Designing a nanobody against a helical face of profilin

This site on profilin, an actin-binding protein, posed a mixed chemical problem. Its helices displayed tyrosines, methionines and a leucine, which invite burial, beside polar and charged side chains that need water or a hydrogen-bonding partner.

Target sequence: MSWDSYISSLTQSEWVDDAVILGATPGQESIWASAPGGWLSGVTAAEVKAILNTDRGKLFCNGVTLAGKRCTVVRDALFVDGQFTMDVKMKTSEKEPDPFSLTIGKSISALIIAKGVKDAHGGKVNPPVFDMALYLRKMNM

Starting nanobody: QVQLVESGGGLVQAGGSLRLSCAASGFTLSGAWAAWYRQAPGKEREWVAAILGPGSITKYADSVKGRFTISRDNAKNTVYLQMNSLKPEDTAVYYCYVVKGREYWGQGTQVTVSA

Here is the predicted structure of the unmutated complex.
Amino acid sequence: MSWDSYISSLTQSEWVDDAVILGATPGQESIWASAPGGWLSGVTAAEVKAILNTDRGKLFCNGVTLAGKRCTVVRDALFVDGQFTMDVKMKTSEKEPDPFSLTIGKSISALIIAKGVKDAHGGKVNPPVFDMALYLRKMNM
Amino acid sequence: QVQLVESGGGLVQAGGSLRLSCAASGFTLSGAWAAWYRQAPGKEREWVAAILGPGSITKYADSVKGRFTISRDNAKNTVYLQMNSLKPEDTAVYYCYVVKGREYWGQGTQVTVSA
């Protein structure tokens, strides 16, 4: 069954314009599906390993990188039972002036990342990722 | 305060049809992940069909593809499972499952398909 359907369910939200689903198992951090035309397909295994690091305080200090784009950690509950999401905001620069909100969610086997449209509040980006991660966990995925 | 109320189960002959309903109260189904699961006596509960997120993207277990249709009516705050060409193997308790901020389960409705 295609993971592309799961990507489409995220990008059907008016608040989400890019998404990727990838393996969360150590050594198997490959992309399963991504939205056409987005840049989240560029997320690397090294970036996934950094996001999954058990030293969560380090992530607040250093931030995270997604497809080479630096992000600050706004809220981290990626390993918190009953939540399993992390909210980040892309750092701005002269070249990239929009501080896009992103949410990272974790199921048993997958990492789910969604990017908000311009001016989308993180509270609009998080719920579809949270719900998908919870649903996949119910399916033992 | 928050509930899923299932209805539409019953006894039907093989080849017949039933429509299951799952009415939500206390929250809106718009944007929710909705699914139907079923559990036959002595077996593990299995996934049957789903609507993914805010859109109308649907997925089906291979055993029901082409016979079952999941749908959502946001105005009535209800999820449906139209079951056509029913077989004795479809006999089970059918459960509505919804995810929106947390998970919700219905109490189940019995479907019995006689030969």

Numbering is sequential along each chain, with no antibody scheme applied. All structures and outcomes here were computed, and none was measured.

1. The starting design, as the current lead, received G55L in CDR2, where the glycine backbone hydrogen-bonded to target Q12. The predicted outcome for binding was a decline. No reliable bound arrangement emerged, but the loop may have needed a backbone shape that glycine adopts more easily than leucine.

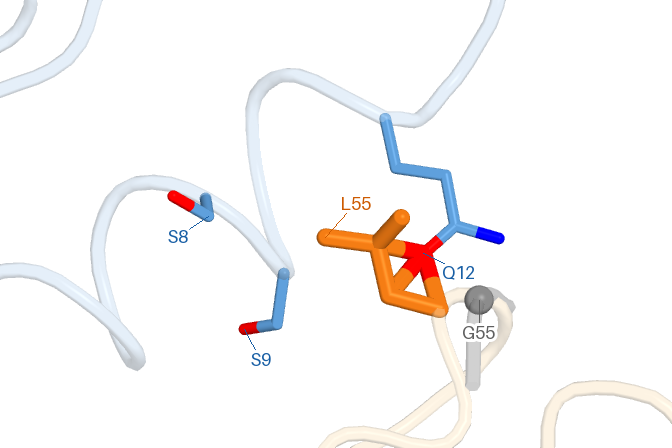
G55L is shown near target S8, S9 and Q12, with the old side chain gray, the new one orange and target residues blue. In every panel, a dashed line is a polar contact in that particular model; only those that persist from model to model count as bonds in the text.

2. V99P and G101K altered CDR3, where the valine lay against target D131, L134 and Y135 and the glycine backbone hydrogen-bonded to D131. Binding-wise, the variant was predicted to be impaired. Its placement was uncertain, and either mutation could have distorted the loop.

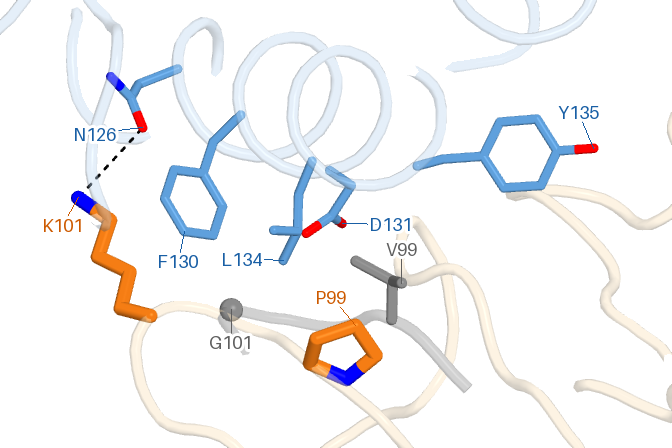
V99P and G101K are shown with target N126, F130, D131, L134 and Y135.

3. L52P replaced a CDR2 leucine that rested on target Y6. The change seemed to hurt predicted binding. No dependable complex was obtained; proline, shorter and lacking a backbone NH, may have compromised both packing and local structure.

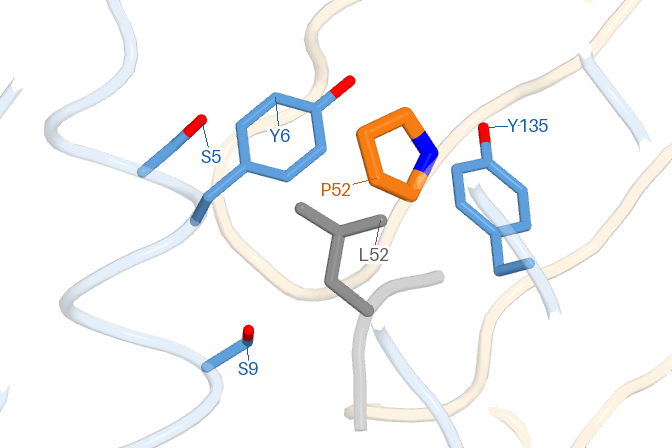
L52P is shown with target S5, Y6, S9 and Y135.

4. Two mutations were made: I57G in CDR2, where isoleucine touched target S5, S8 and S9, and V99I, where valine touched target D131, L134 and Y135. The predicted outcome was a large improvement, and this became the current lead. Binder G57 only grazed target S5, while I99 kept the valine's partners. An extra carbon may have filled the hydrophobic patch better, or less bulk may have suited the polar serines; the effects were not separated.

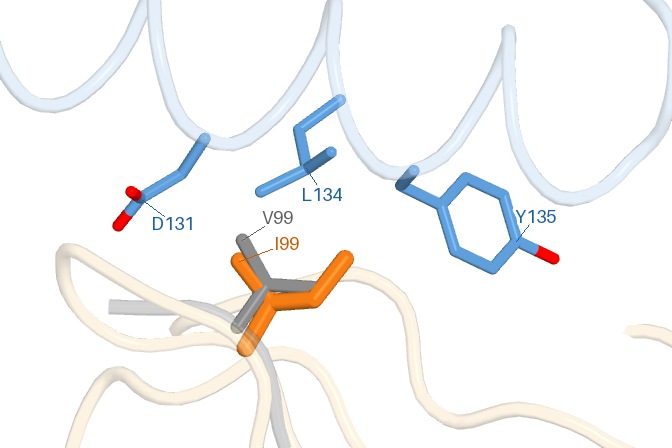
V99I is shown with target D131, L134 and Y135.

5. P54V replaced a CDR2 proline lying against target S9. Binding-wise, the variant was predicted to be severely impaired. Valine reached target S9 and Q12, and binder W33 and L52 gained target S9 and M1, respectively, but framework W105 lost target K138. Despite the added contacts, a branched side chain may have fitted this turn poorly.

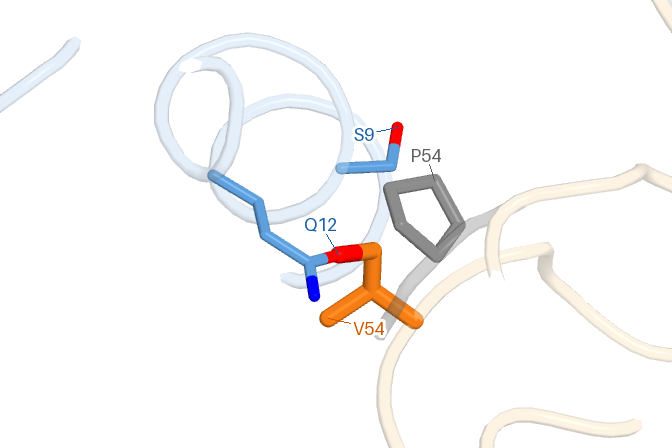
P54V is shown with target S9 and Q12.

6. G55Y replaced a glycine that, in the current lead, only brushed target Q12. The change seemed to hurt modelled binding. Tyrosine made the same marginal contact, so the contacts offered no explanation, although a backbone preference for glycine would fit.

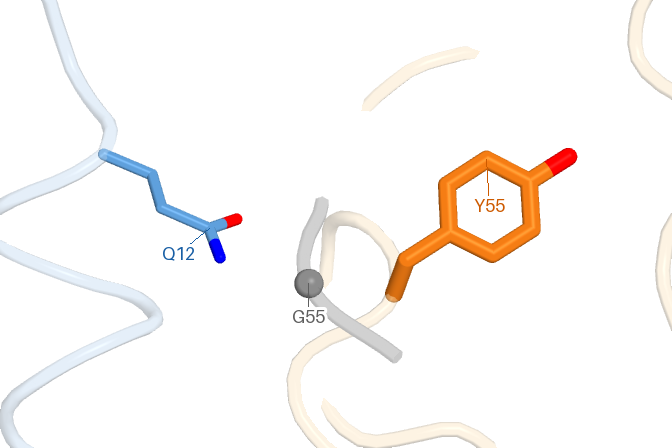
G55Y is shown with target Q12.

7. The mutation L52F enlarged the leucine now nestled against target S5, Y6 and Y135. The predicted outcome was a steep decline. The variant could not be placed with confidence, perhaps because a rigid ring was too large for that space.

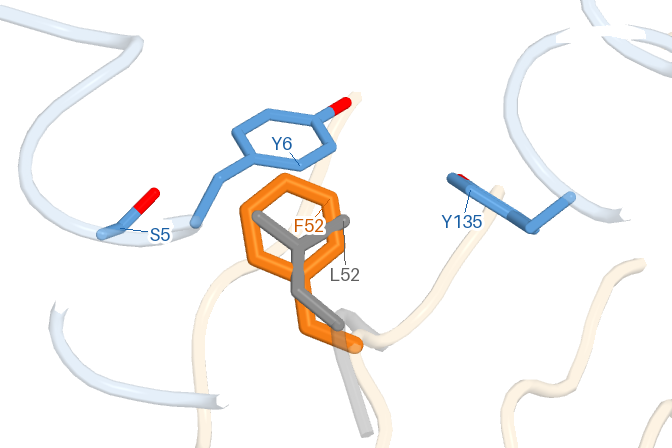
L52F is shown with target S5, Y6 and Y135.

8. Y97H changed a CDR3 tyrosine that leaned on target K138. Binding-wise, the variant was predicted to be improved, and it became the current lead. Histidine kept that contact, binder E103 gained packing against the same lysine as W105 lost it, and binder W33 reached target S9. The smaller ring possibly let the acidic glutamate settle closer to the positive charge.

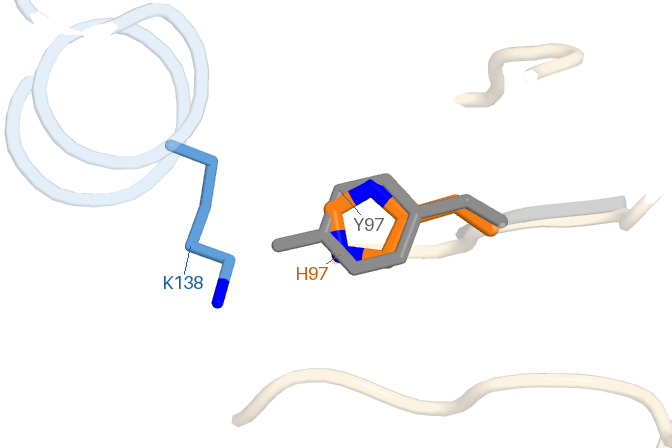
Y97H is shown with target K138.

9. G55L was tried on the new current lead, whose glycine backbone hydrogen-bonded to target Q12. The change seemed to hurt predicted binding. Leucine found no lasting partner, binder L52 lost target S5, and binder K59 lost its hydrogen bond to the target S2 backbone. These losses suggested that a side chain here displaced other parts of CDR2.

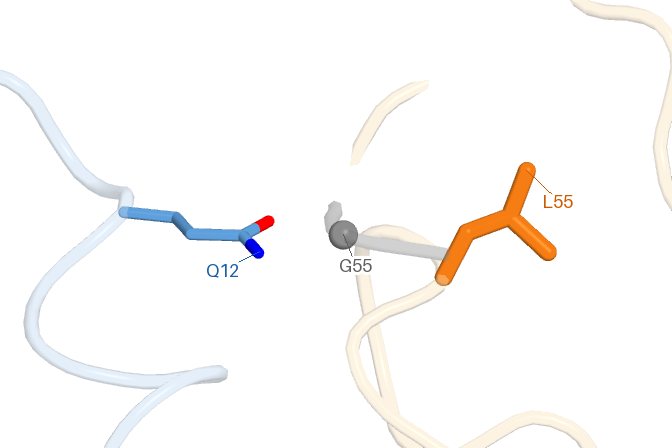
G55L is shown with target Q12.

10. The mutation P54G removed a proline that by then only skimmed target S9 and Q12. The predicted outcome was an improvement, and it was carried forward. Glycine scarcely touched target Q12, but neighboring binder S56 now hydrogen-bonded to the target S5 backbone and packed against S8 and S9. Glycine probably allowed a loop shape that proline and valine resisted.

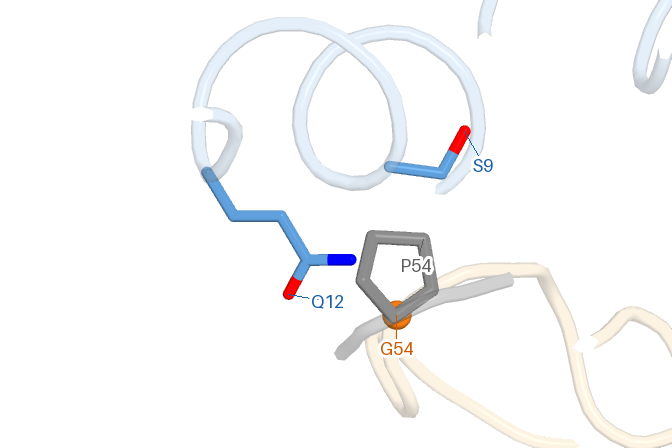
P54G is shown with target S9 and Q12.

11. K59R and I99F were combined. The CDR2 lysine had hydrogen-bonded to target S5 and the S2 backbone while touching Y6; the isoleucine had covered target D131, L134 and Y135. Binding-wise, the variant was predicted to be severely impaired. No trustworthy pose emerged, and either larger side chain could have crowded the interface.

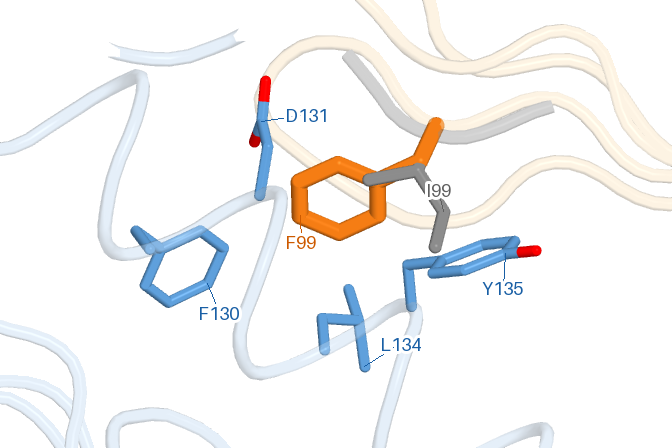
I99F is shown with target F130, D131, L134 and Y135, with the variant laid onto the earlier design's pose.

12. A50V and G57A enlarged two CDR2 residues: the alanine touched target Y135, and the glycine had no consistent partner. The changes seemed to help predicted binding, and both entered the current lead. Valine stayed on target Y135, the new alanine grazed target S5, and the binder G53 backbone gained a hydrogen bond to target S9. Meanwhile, binder W33 lost target S9, L52 lost target Y135, and S56 lost its hydrogen bond. Snugger packing or the new bond may have outweighed these losses, though neither mutation was tested alone.

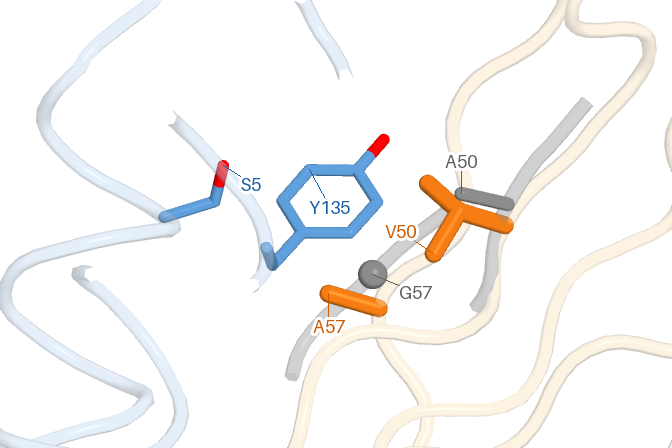
A50V and G57A are shown with target S5 and Y135.

13. The mutation W33Y shrank the CDR1 tryptophan that spanned target Y6, D131, M132 and Y135. The predicted outcome was a decline. Tyrosine kept all but Y6, and the bond from binder G53 to target S9 disappeared. A single ring was probably too small to bridge both helices.

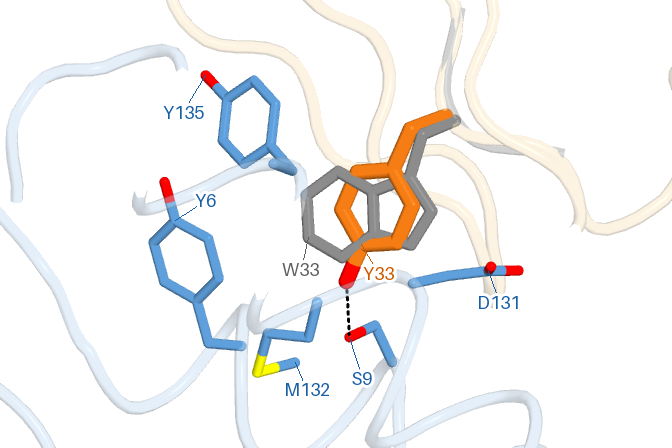
W33Y is shown with target Y6, S9, D131, M132 and Y135.

14. L52V and I99V shortened the leucine on target S5 and Y6 and the isoleucine on target D131, L134 and Y135. Binding-wise, the variant was predicted to be greatly impaired. Binder V99 kept the same partners, but V52 shifted to target M1 and S9. Binder K59 lost target S5 and Y6, although the G54 backbone gained a hydrogen bond to target Q12. Disrupted packing around target Y6, looser filling at binder position 99, or both could have been responsible.

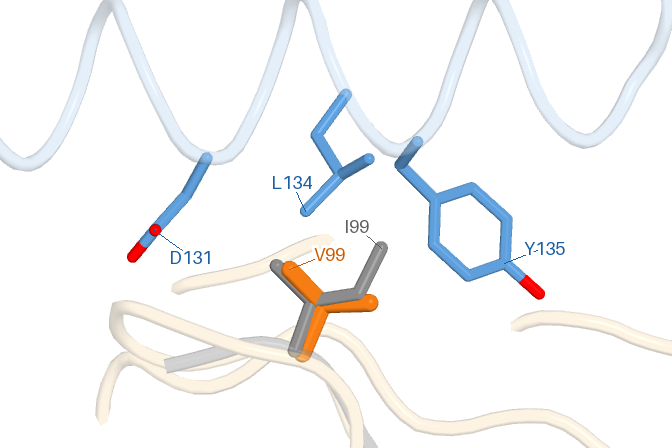
I99V is shown with target D131, L134 and Y135.

15. W33F and A57L replaced the tryptophan on target Y6, D131, M132 and Y135 and the alanine just reaching target S5. The changes seemed to hurt predicted binding badly. Leucine packed against target S5, binder L52 gained target S9 and Y135, and binder E103 gained target L134. Yet phenylalanine, like tyrosine, missed target Y6. That loss, renewed bulk at binder position 57, or both may have caused the decline.

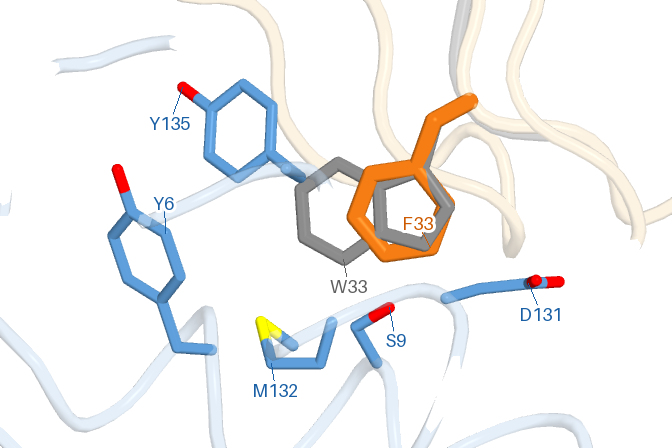
W33F is shown with target Y6, S9, D131, M132 and Y135.

The best design came from trial 12 and differed from the start by A50V, P54G, I57A, Y97H and V99I. It was predicted to bind far better, with a confidently modelled interface.

Final sequence: QVQLVESGGGLVQAGGSLRLSCAASGFTLSGAWAAWYRQAPGKEREWVAVILGGGSATKYADSVKGRFTISRDNAKNTVYLQMNSLKPEDTAVYYCHVIKGREYWGQGTQVTVSA

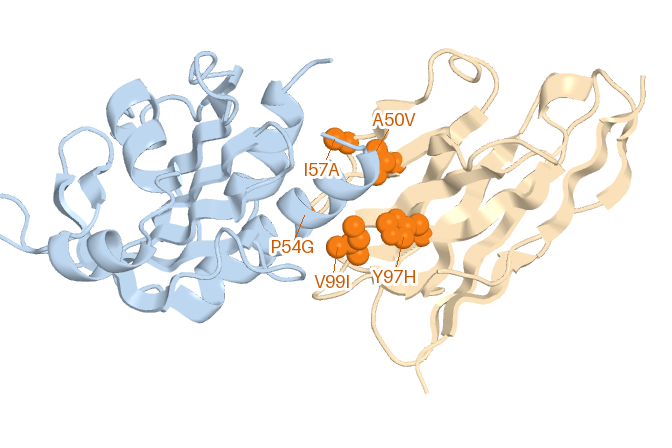
The whole final complex is shown with the target pale blue, the binder pale orange and side chains that differ from the start as orange spheres.

The predictions favored a closely fitted hydrophobic cover over target Y6 and Y135. On the binder, this meant tryptophan at 33 to bridge the helices, leucine at 52 against target S5 and Y6, and medium aliphatic residues, V50 and I99, against target Y135. Framework W47 covered target M139. The choices at 50 and 99, like the small residue at 57, rested only on paired mutations.

Around that core, the favored design met polar groups with polar partners. Binder K59 hydrogen-bonded to target S2 and S5, and the backbones of binder G53, G55 and G101 bonded to target S9, Q12 and D131, respectively. Binder E103 formed a salt bridge with target K138, and histidine was preferred over tyrosine at binder position 97.

The predictions also favored glycine at binder positions 54 and 55. They argued against a smaller ring at 33 or reshaping the leucine at 52 and, less certainly, against bulk at 57 or proline or phenylalanine at 99. Fit and loop freedom appeared to matter more than simply adding contacts.